Researcher: The target is a cyclic diguanosine monophosphate-binding protein from Gammaproteobacteria: MSEHRHFTRIEFDADTRISQGEDVWSVELIDISLNGVLFKQPENWLINPGKALFVNIHLSDQNIIKMECQLVHTTEEEVGCQCKHIDLDSITLLKRLVELNVGSEEMLERELSALIQ

The starting design is a 69-residue minibinder: PSFIERFEELLKFLGEKGGKLQKLGQLIFLYGTEEEAEEVIETLMGNNMSNEEMKNYMKKVLKEFAAAQ

The two are predicted to dock like this:
């Protein structure tokens, strides 16, 4: 396996949807944290970069992680967004994912580096 | 009040002080045990702490979480 950033070894396949206004894209999630999300750039990715992106990660029909994000970078393969708002219900769901994830220590260190400013 | 309700009150309190303090609180919830998070609630809500003192305390707690891994 490469040194490339990866989300989890438990094969996280949650249906991840990005929306902006009436536009919705289904994306392949690469990484998620309290800082934001990283996902593969989907086909026909046409967004207003200065406007909020809403991220919905469907763990099940009843358990959806919801983030309000702002675009911060785009490459030919990846889109990175910074989390601007997340509620405690979504953080509770994220906590369950982190507890199941191998390498959660590395995630905490990244989160600390991003937030200690 | 439940642990969740008490932690929500902490996040509201921190949010009134500043968004960076609230984010540190969210990280404590995410990576700490309930026991560790309860100690943070008692410390931050039970003492007269400046914003800088609260920030430094939460950073110390989070560094301890990372070191214990």
């Amino acid at each position: 396996m490469s040194e490339h950033r990866h989300f989890t070894r438990i094969e996280f396949d949650a249906d991840t949807r990005i929306s902006q206004g009436e536009d919705v894209w289904s994306v392949e999630l690469i990484d998620i944290s309290l800082n934001g999300v990283l996902f593969k750039q989907p086909e026909n990715w046409l967004i207003n970069p200065g406007k909020a992106l809403f991220v919905n990660i469907h763990l099940s029909d009843q358990n959806i992680i919801k983030m309000e994000c702002q675009l911060v970078h785009t490459t030919e393969e990846e889109v990175g967004c910074q989390c601007k708002h997340i509620d405690l219900d979504s953080i509770t769901l994220l906590k369950r994912l982190v507890e199941l994830n191998v390498g959660s220590e590395e995630m905490l260190e990244r989160e600390l580096s991003a937030l200690i400013q | 009040p439940s642990f969740i309700e008490r932690f929500e009150e902490l996040l509201k309190f921190l949010g009134e002080k500043g968004g960076k303090l609230q984010k540190l609180g969210q990280l404590i919830f995410l990576y700490g045990t309930e026991e560790e998070a309860e100690e943070v609630i008692e410390t931050l809500m039970g003492n007269n702490m400046s914003n800088e003192e609260m920030k430094n305390y939460m950073k110390k707690v989070l560094k301890e979480f990372a070191a214990a891994q």

How does it sit?

Modeller: Structures and binding effects here are predictions, not measurements, and may be mistaken. The binder's second helix lies across a largely hydrophobic surface, with F29, L30 and Y31 covering target residues including I91, L94, V98 and L108. Its backbone there hydrogen-bonds to target K95. On the flanks, helix 1 meets target L88, and helix 4 meets target L108, L112 and I116.

Researcher: What does the binder mutation K23V do?

Modeller: K23, in helix 2, rests against target L115. The variant scores far below the start, which remains our reference, the best design so far. It cannot be placed reliably on the target, so contacts offer no explanation.

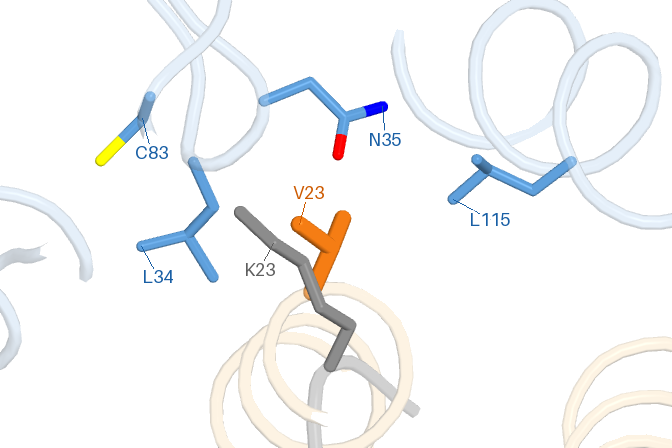
K23V near target L34 and L115, with the old side chain gray, the new one orange and target residues blue. Here and below, any dashes link polar atoms that lie close in one sampled model; the description keeps to bonds found in a majority of the models.

Researcher: And F29Y?

Modeller: F29, in helix 2, contacts target L88, I91 and T92. Tyrosine is predicted to be beneficial, and this variant becomes the reference. It keeps those contacts and adds a hydrogen bond to T92, which probably outweighs binder L11 loosening from target L88.

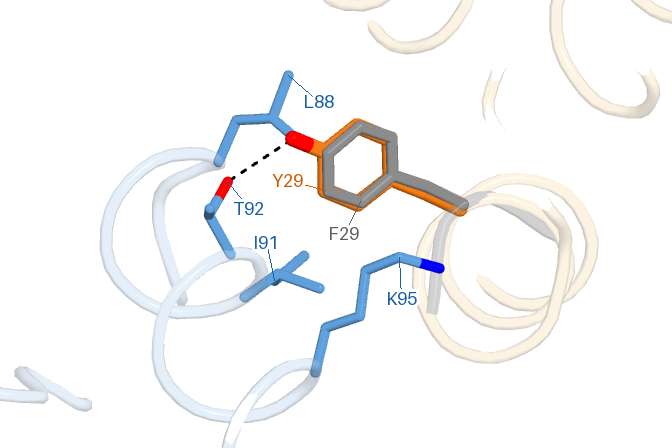
F29Y with target L88, I91, T92 and K95.

Researcher: What about I4T, in helix 1?

Modeller: I4 only grazes target L88. The mutation is predicted to be neutral and is not kept. Threonine sits more snugly against L88, but that alone seems to matter little.

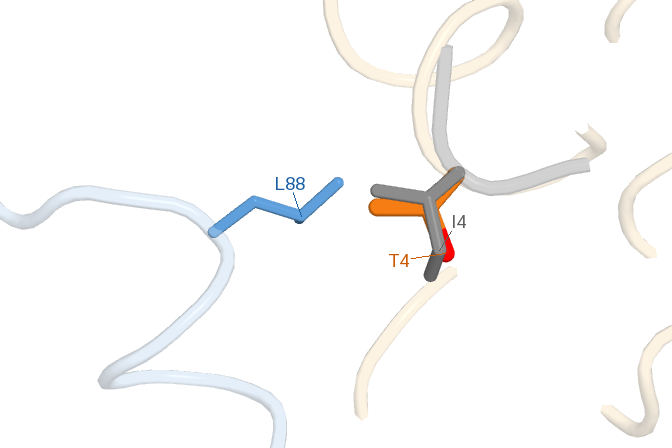
I4T beside target L88.

Researcher: Suppose I4Y comes with G19E?

Modeller: I4 has that faint L88 contact, while G19, in helix 2, has no stable partner on the target. The calculation strongly favors the pair, making it the reference. Y4 lies against L88 and hydrogen-bonds to both the side chain and backbone of target D89, while E19 gains no lasting contact. Those bonds could explain the gain, though the two effects are not separated.

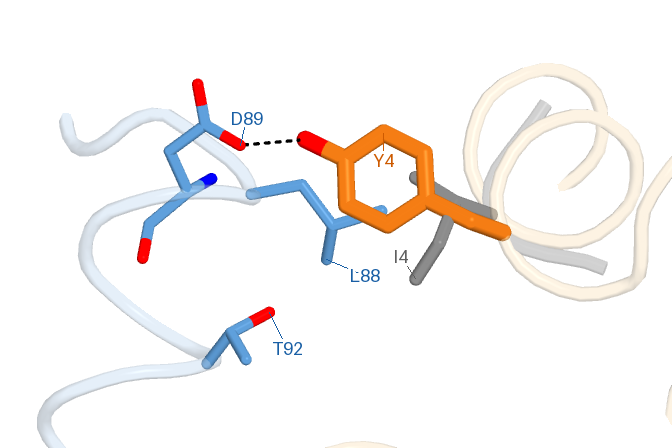
I4Y with target L88, D89 and T92.

Researcher: How about Y4P with T33S?

Modeller: Y4 holds target L88 and D89, and the binder's loop residue T33 makes no regular contact. This variant scores below the reference. The D89 bonds vanish, P4 only brushes L88, and S33 stays unengaged. Proline may also disturb the helix.

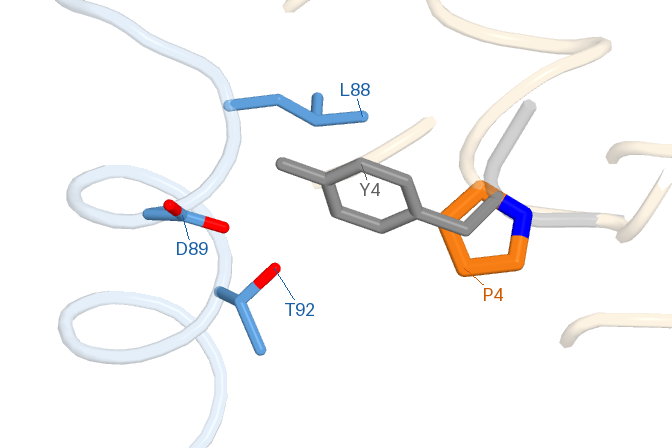
Y4P near target L88, D89 and T92.

Researcher: What happens with K59V and F65I, in helix 4?

Modeller: K59 leans on target I116, and F65 skims target L108. Together the mutations are expected to help, and both join the reference. I65 settles against L108, V59 lightly touches target L112 and I116, and binder K20 replaces L27 on target L115. Better packing may be responsible, but binder K23 and Y31 also lose hydrogen bonds to the target backbone, so the cause is unclear.

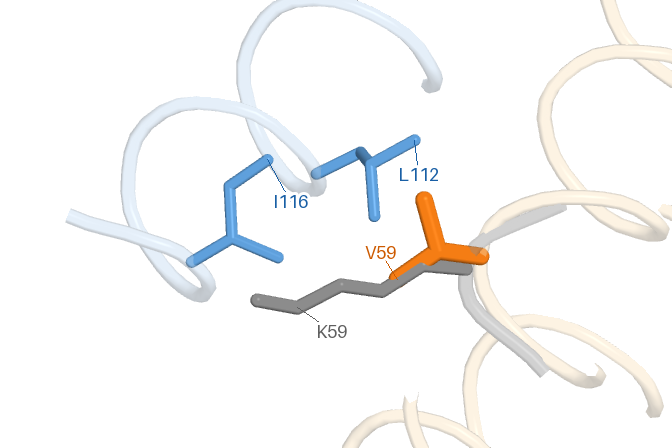
K59V beside target L112 and I116.

Researcher: And K23M with Q26F, in helix 2?

Modeller: K23 meets target L115, and Q26 meets target I91. The pair is strongly disfavored by the calculation. Both replacements keep those partners and also reach target L34, so the contacts do not account for the drop.

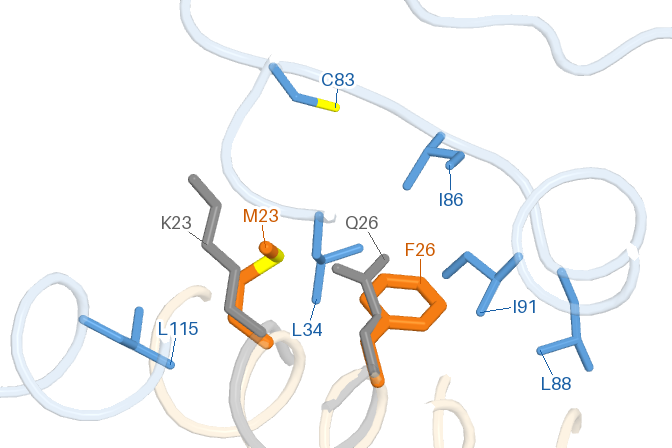
K23M and Q26F with target L34, I91 and L115.

Researcher: What about F7L with L30F?

Modeller: F7, in helix 1, grazes target L88, while L30 nestles among target L34, I91, L94, K95 and V98. The combination is expected to hurt. L7 closes on L88 and binder E19 gains a salt bridge to target K84, but F30 loses I91 and neighboring Y31 loses V98. The ring may fit this hollow poorly.

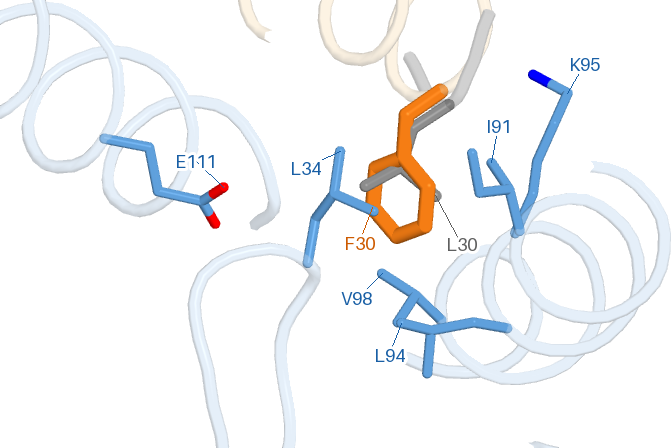
L30F among target L34, I91, L94, K95 and V98.

Researcher: How do L11G and L62M fare?

Modeller: L11, in helix 1, hardly reaches target L88, and L62, in helix 4, rests on target L112. The variant is predicted to be deleterious. M62 adds target L108, but binder I65 loses it, and G11 has no persistent contact. Glycine could also destabilize its helix.

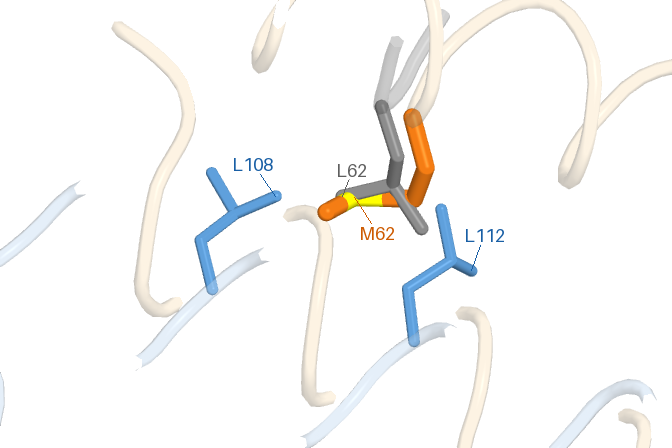
L62M with target L108 and L112.

Researcher: And F7W alone?

Modeller: F7 sits at the fringe of target L88. Tryptophan scores below the reference. It engages L88 no better, while binder K20 and L30 slip off target L115 and V98, respectively. Its bulk may shift the binder.

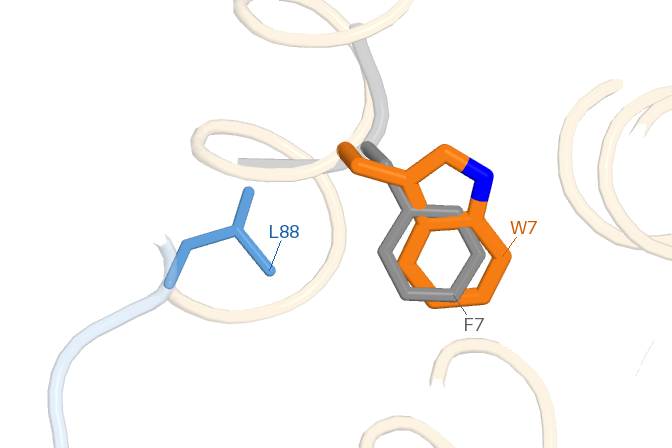
F7W beside target L88.

Researcher: What of L11K with A66L?

Modeller: L11 brushes target L88, and A66, in helix 4, lies against target L108. This pair is expected to hurt badly. No dependable bound arrangement emerges, so neither mutation can be singled out.

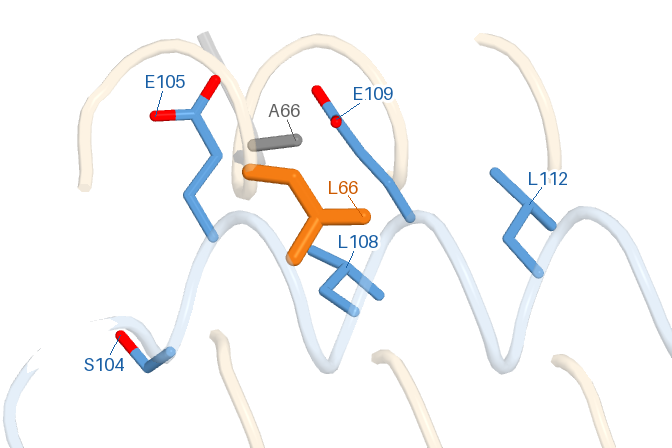
A66L, laid onto the reference's pose, near target E105, L108 and E109.

Researcher: Take Q26R with Y31N.

Modeller: Q26 touches target I91. Y31 covers target V98, M107, L108 and E111, and hydrogen-bonds to E111. The variant scores far below the reference. R26 adds target I86, but N31 retains only L108, and binder L30 loses V98 and its backbone bond to target K95. Asparagine is probably too small to replace the ring.

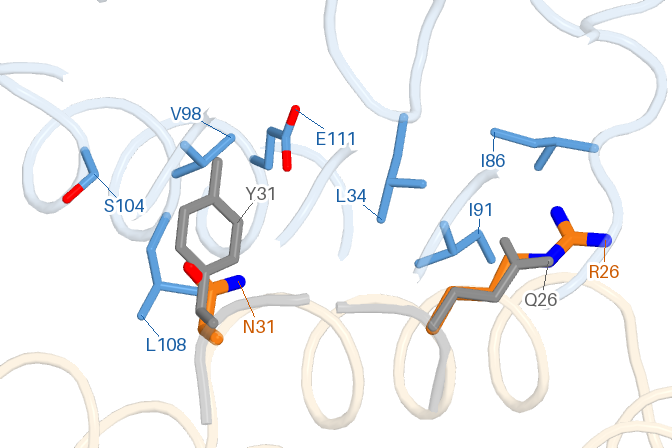
Q26R and Y31N with target I86, I91, V98, L108 and E111.

Researcher: And Y4I with A66N?

Modeller: Y4 engages target L88 and D89, and A66 meets target L108. The calculation disfavors this variant. N66 keeps L108 and adds a hydrogen bond to target E109, but I4 merely skims target L88 and T92. Losing the D89 bonds plausibly costs more than the new bond returns.

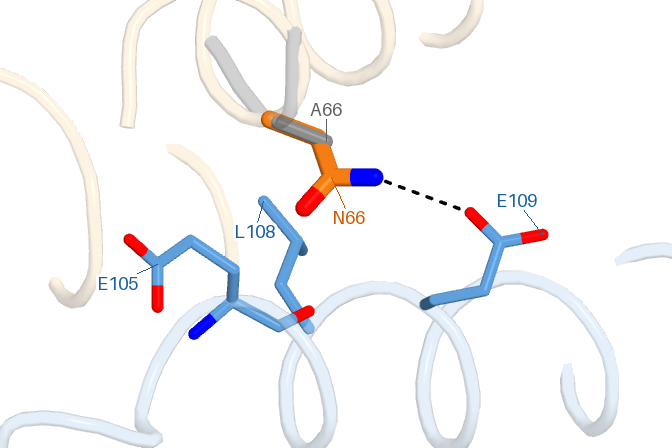
A66N with target E105, L108 and E109.

Researcher: What if Y4W and Y31W are combined?

Modeller: These tyrosines hydrogen-bond to target D89 and E111, respectively. The double swap is predicted to be strongly deleterious. W4 keeps target L88 but loses D89, while W31 retains the E111 bond and shifts its packing from E111 to target S104. Lost bonds and added bulk may both contribute.

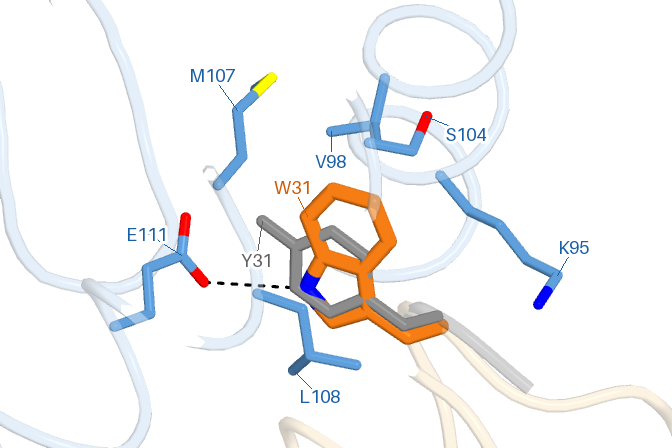
Y31W with target V98, S104, M107, L108 and E111.

Researcher: How does L30E compare?

Modeller: L30 fills the hollow around target L34, I91 and L94. Glutamate scores below the reference. It keeps most contacts but loses I91 and brings negative charge close to target E111. Repulsion and the cost of burying a charge are likely reasons.

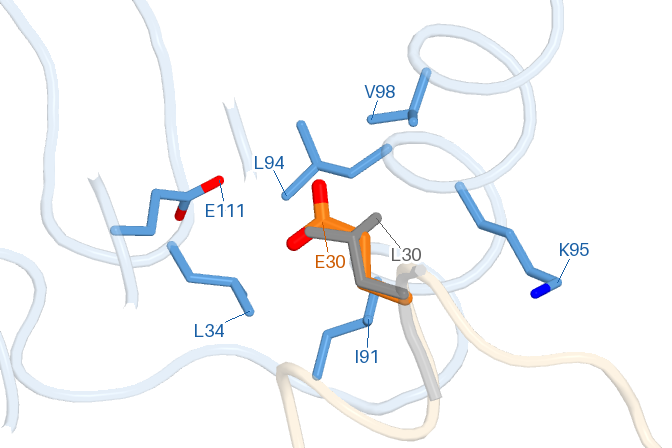
L30E near target L34, I91, K95 and E111.

Researcher: And Y31F with A66L?

Modeller: Both original residues touch target L108, and Y31 also bonds to target E111. The pair is expected to hurt. F31 keeps the hydrophobic contacts but loses E111, L66 spreads onto target E105 and E109, and binder Q69 loses its hydrogen bond to target S104. The missing hydroxyl or the larger residue at 66 could be responsible.

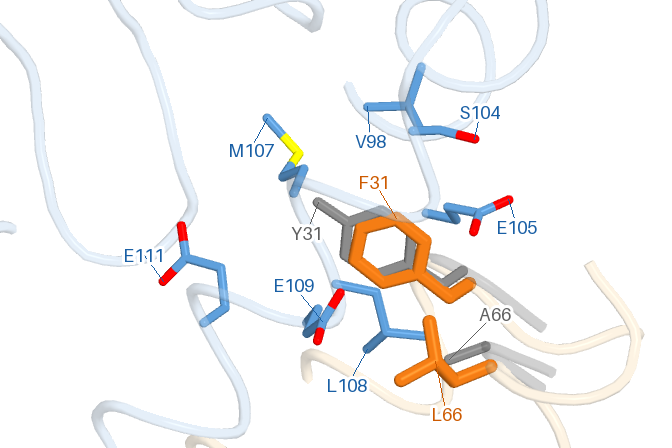
Y31F and A66L with target V98, E105, L108, E109 and E111.

Researcher: What about E8W with Y31Q?

Modeller: E8, in helix 1, now only grazes target L88, while Y31 spans target V98, M107, L108 and E111. The calculation strongly disfavors the pair. W8 rests on L88, but Q31 holds only L108, and binder L30 loses V98 and its backbone bond to target K95. This echoes the asparagine variant, suggesting that the ring also steadies its neighbor.

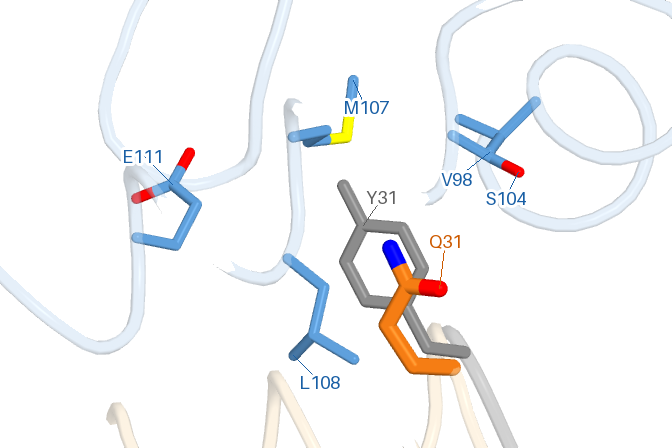
Y31Q with target V98, M107, L108 and E111.

Researcher: And K55T?

Modeller: K55, in helix 4, has no lasting target contact. The variant scores about level with the reference and is not kept. Threonine also stays unengaged, which probably explains the tolerance.

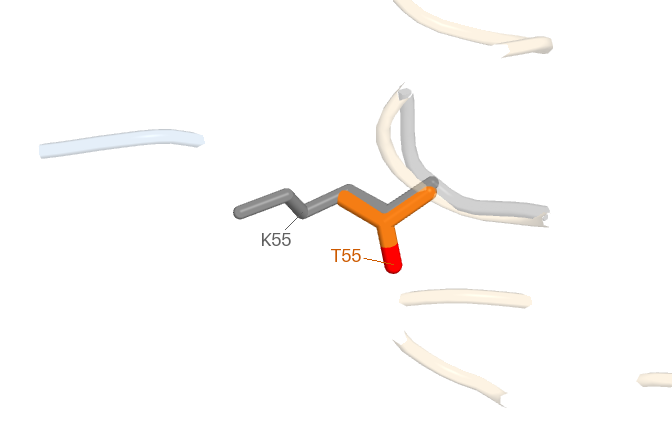
K55T, with no target residue close enough to draw.

Researcher: What does L30F do alone?

Modeller: L30 contacts target L34, I91, L94, K95 and V98. Phenylalanine scores far below the reference. It keeps those neighbors but loses the backbone bond to K95, and binder Y31 again loses V98, suggesting crowding. That bond survives when F7L is present, which may explain the milder penalty there.

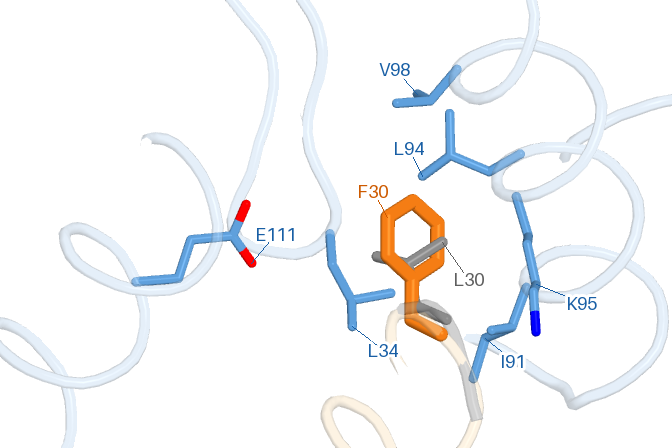
L30F with target L34, I91, L94, K95 and V98.

Researcher: Which design is best overall?

Modeller: The one carrying I4Y, G19E, F29Y, K59V and F65I, which scores far above the start and has a confidently predicted interface: PSFYERFEELLKFLGEKGEKLQKLGQLIYLYGTEEEAEEVIETLMGNNMSNEEMKNYMVKVLKEIAAAQ

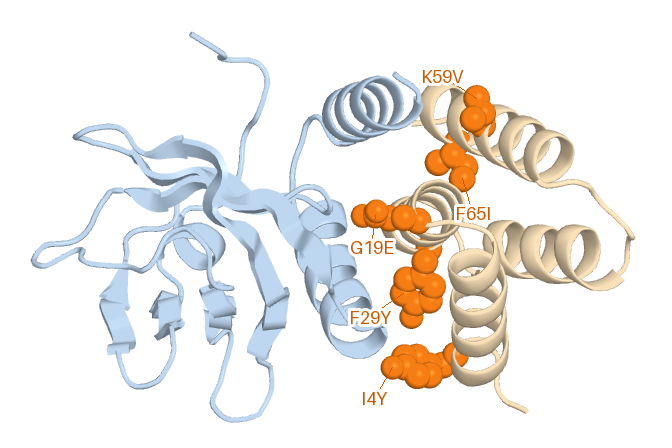
The final complex, with the target pale blue, the binder pale orange and side chains that differ from the start as orange spheres.

Researcher: What does this target want from a binder?

Modeller: The predictions favor a closely fitted hydrophobic center edged by tyrosines, whose rings cover nonpolar surface while their hydroxyls can reach polar partners. Binder Y4 pairs with target D89, Y29 with T92, and Y31 with E111. Leucine suits the hollow at binder position 30, with the backbone at 29, 30 and 32 bonding to target K95. On the flank, binder K23 meets target L115, while nonpolar L62, I65 and A66 cover target L112 and L108.

They disfavor valine at 23, tryptophan at 7, and phenylalanine or glutamate at 30. Replacing Y4 or Y31, or enlarging A66, also looks unfavorable, although that evidence comes from paired mutations. Extra contacts alone do not ensure better predicted binding, especially when they disturb the central packing or its hydrogen bonds.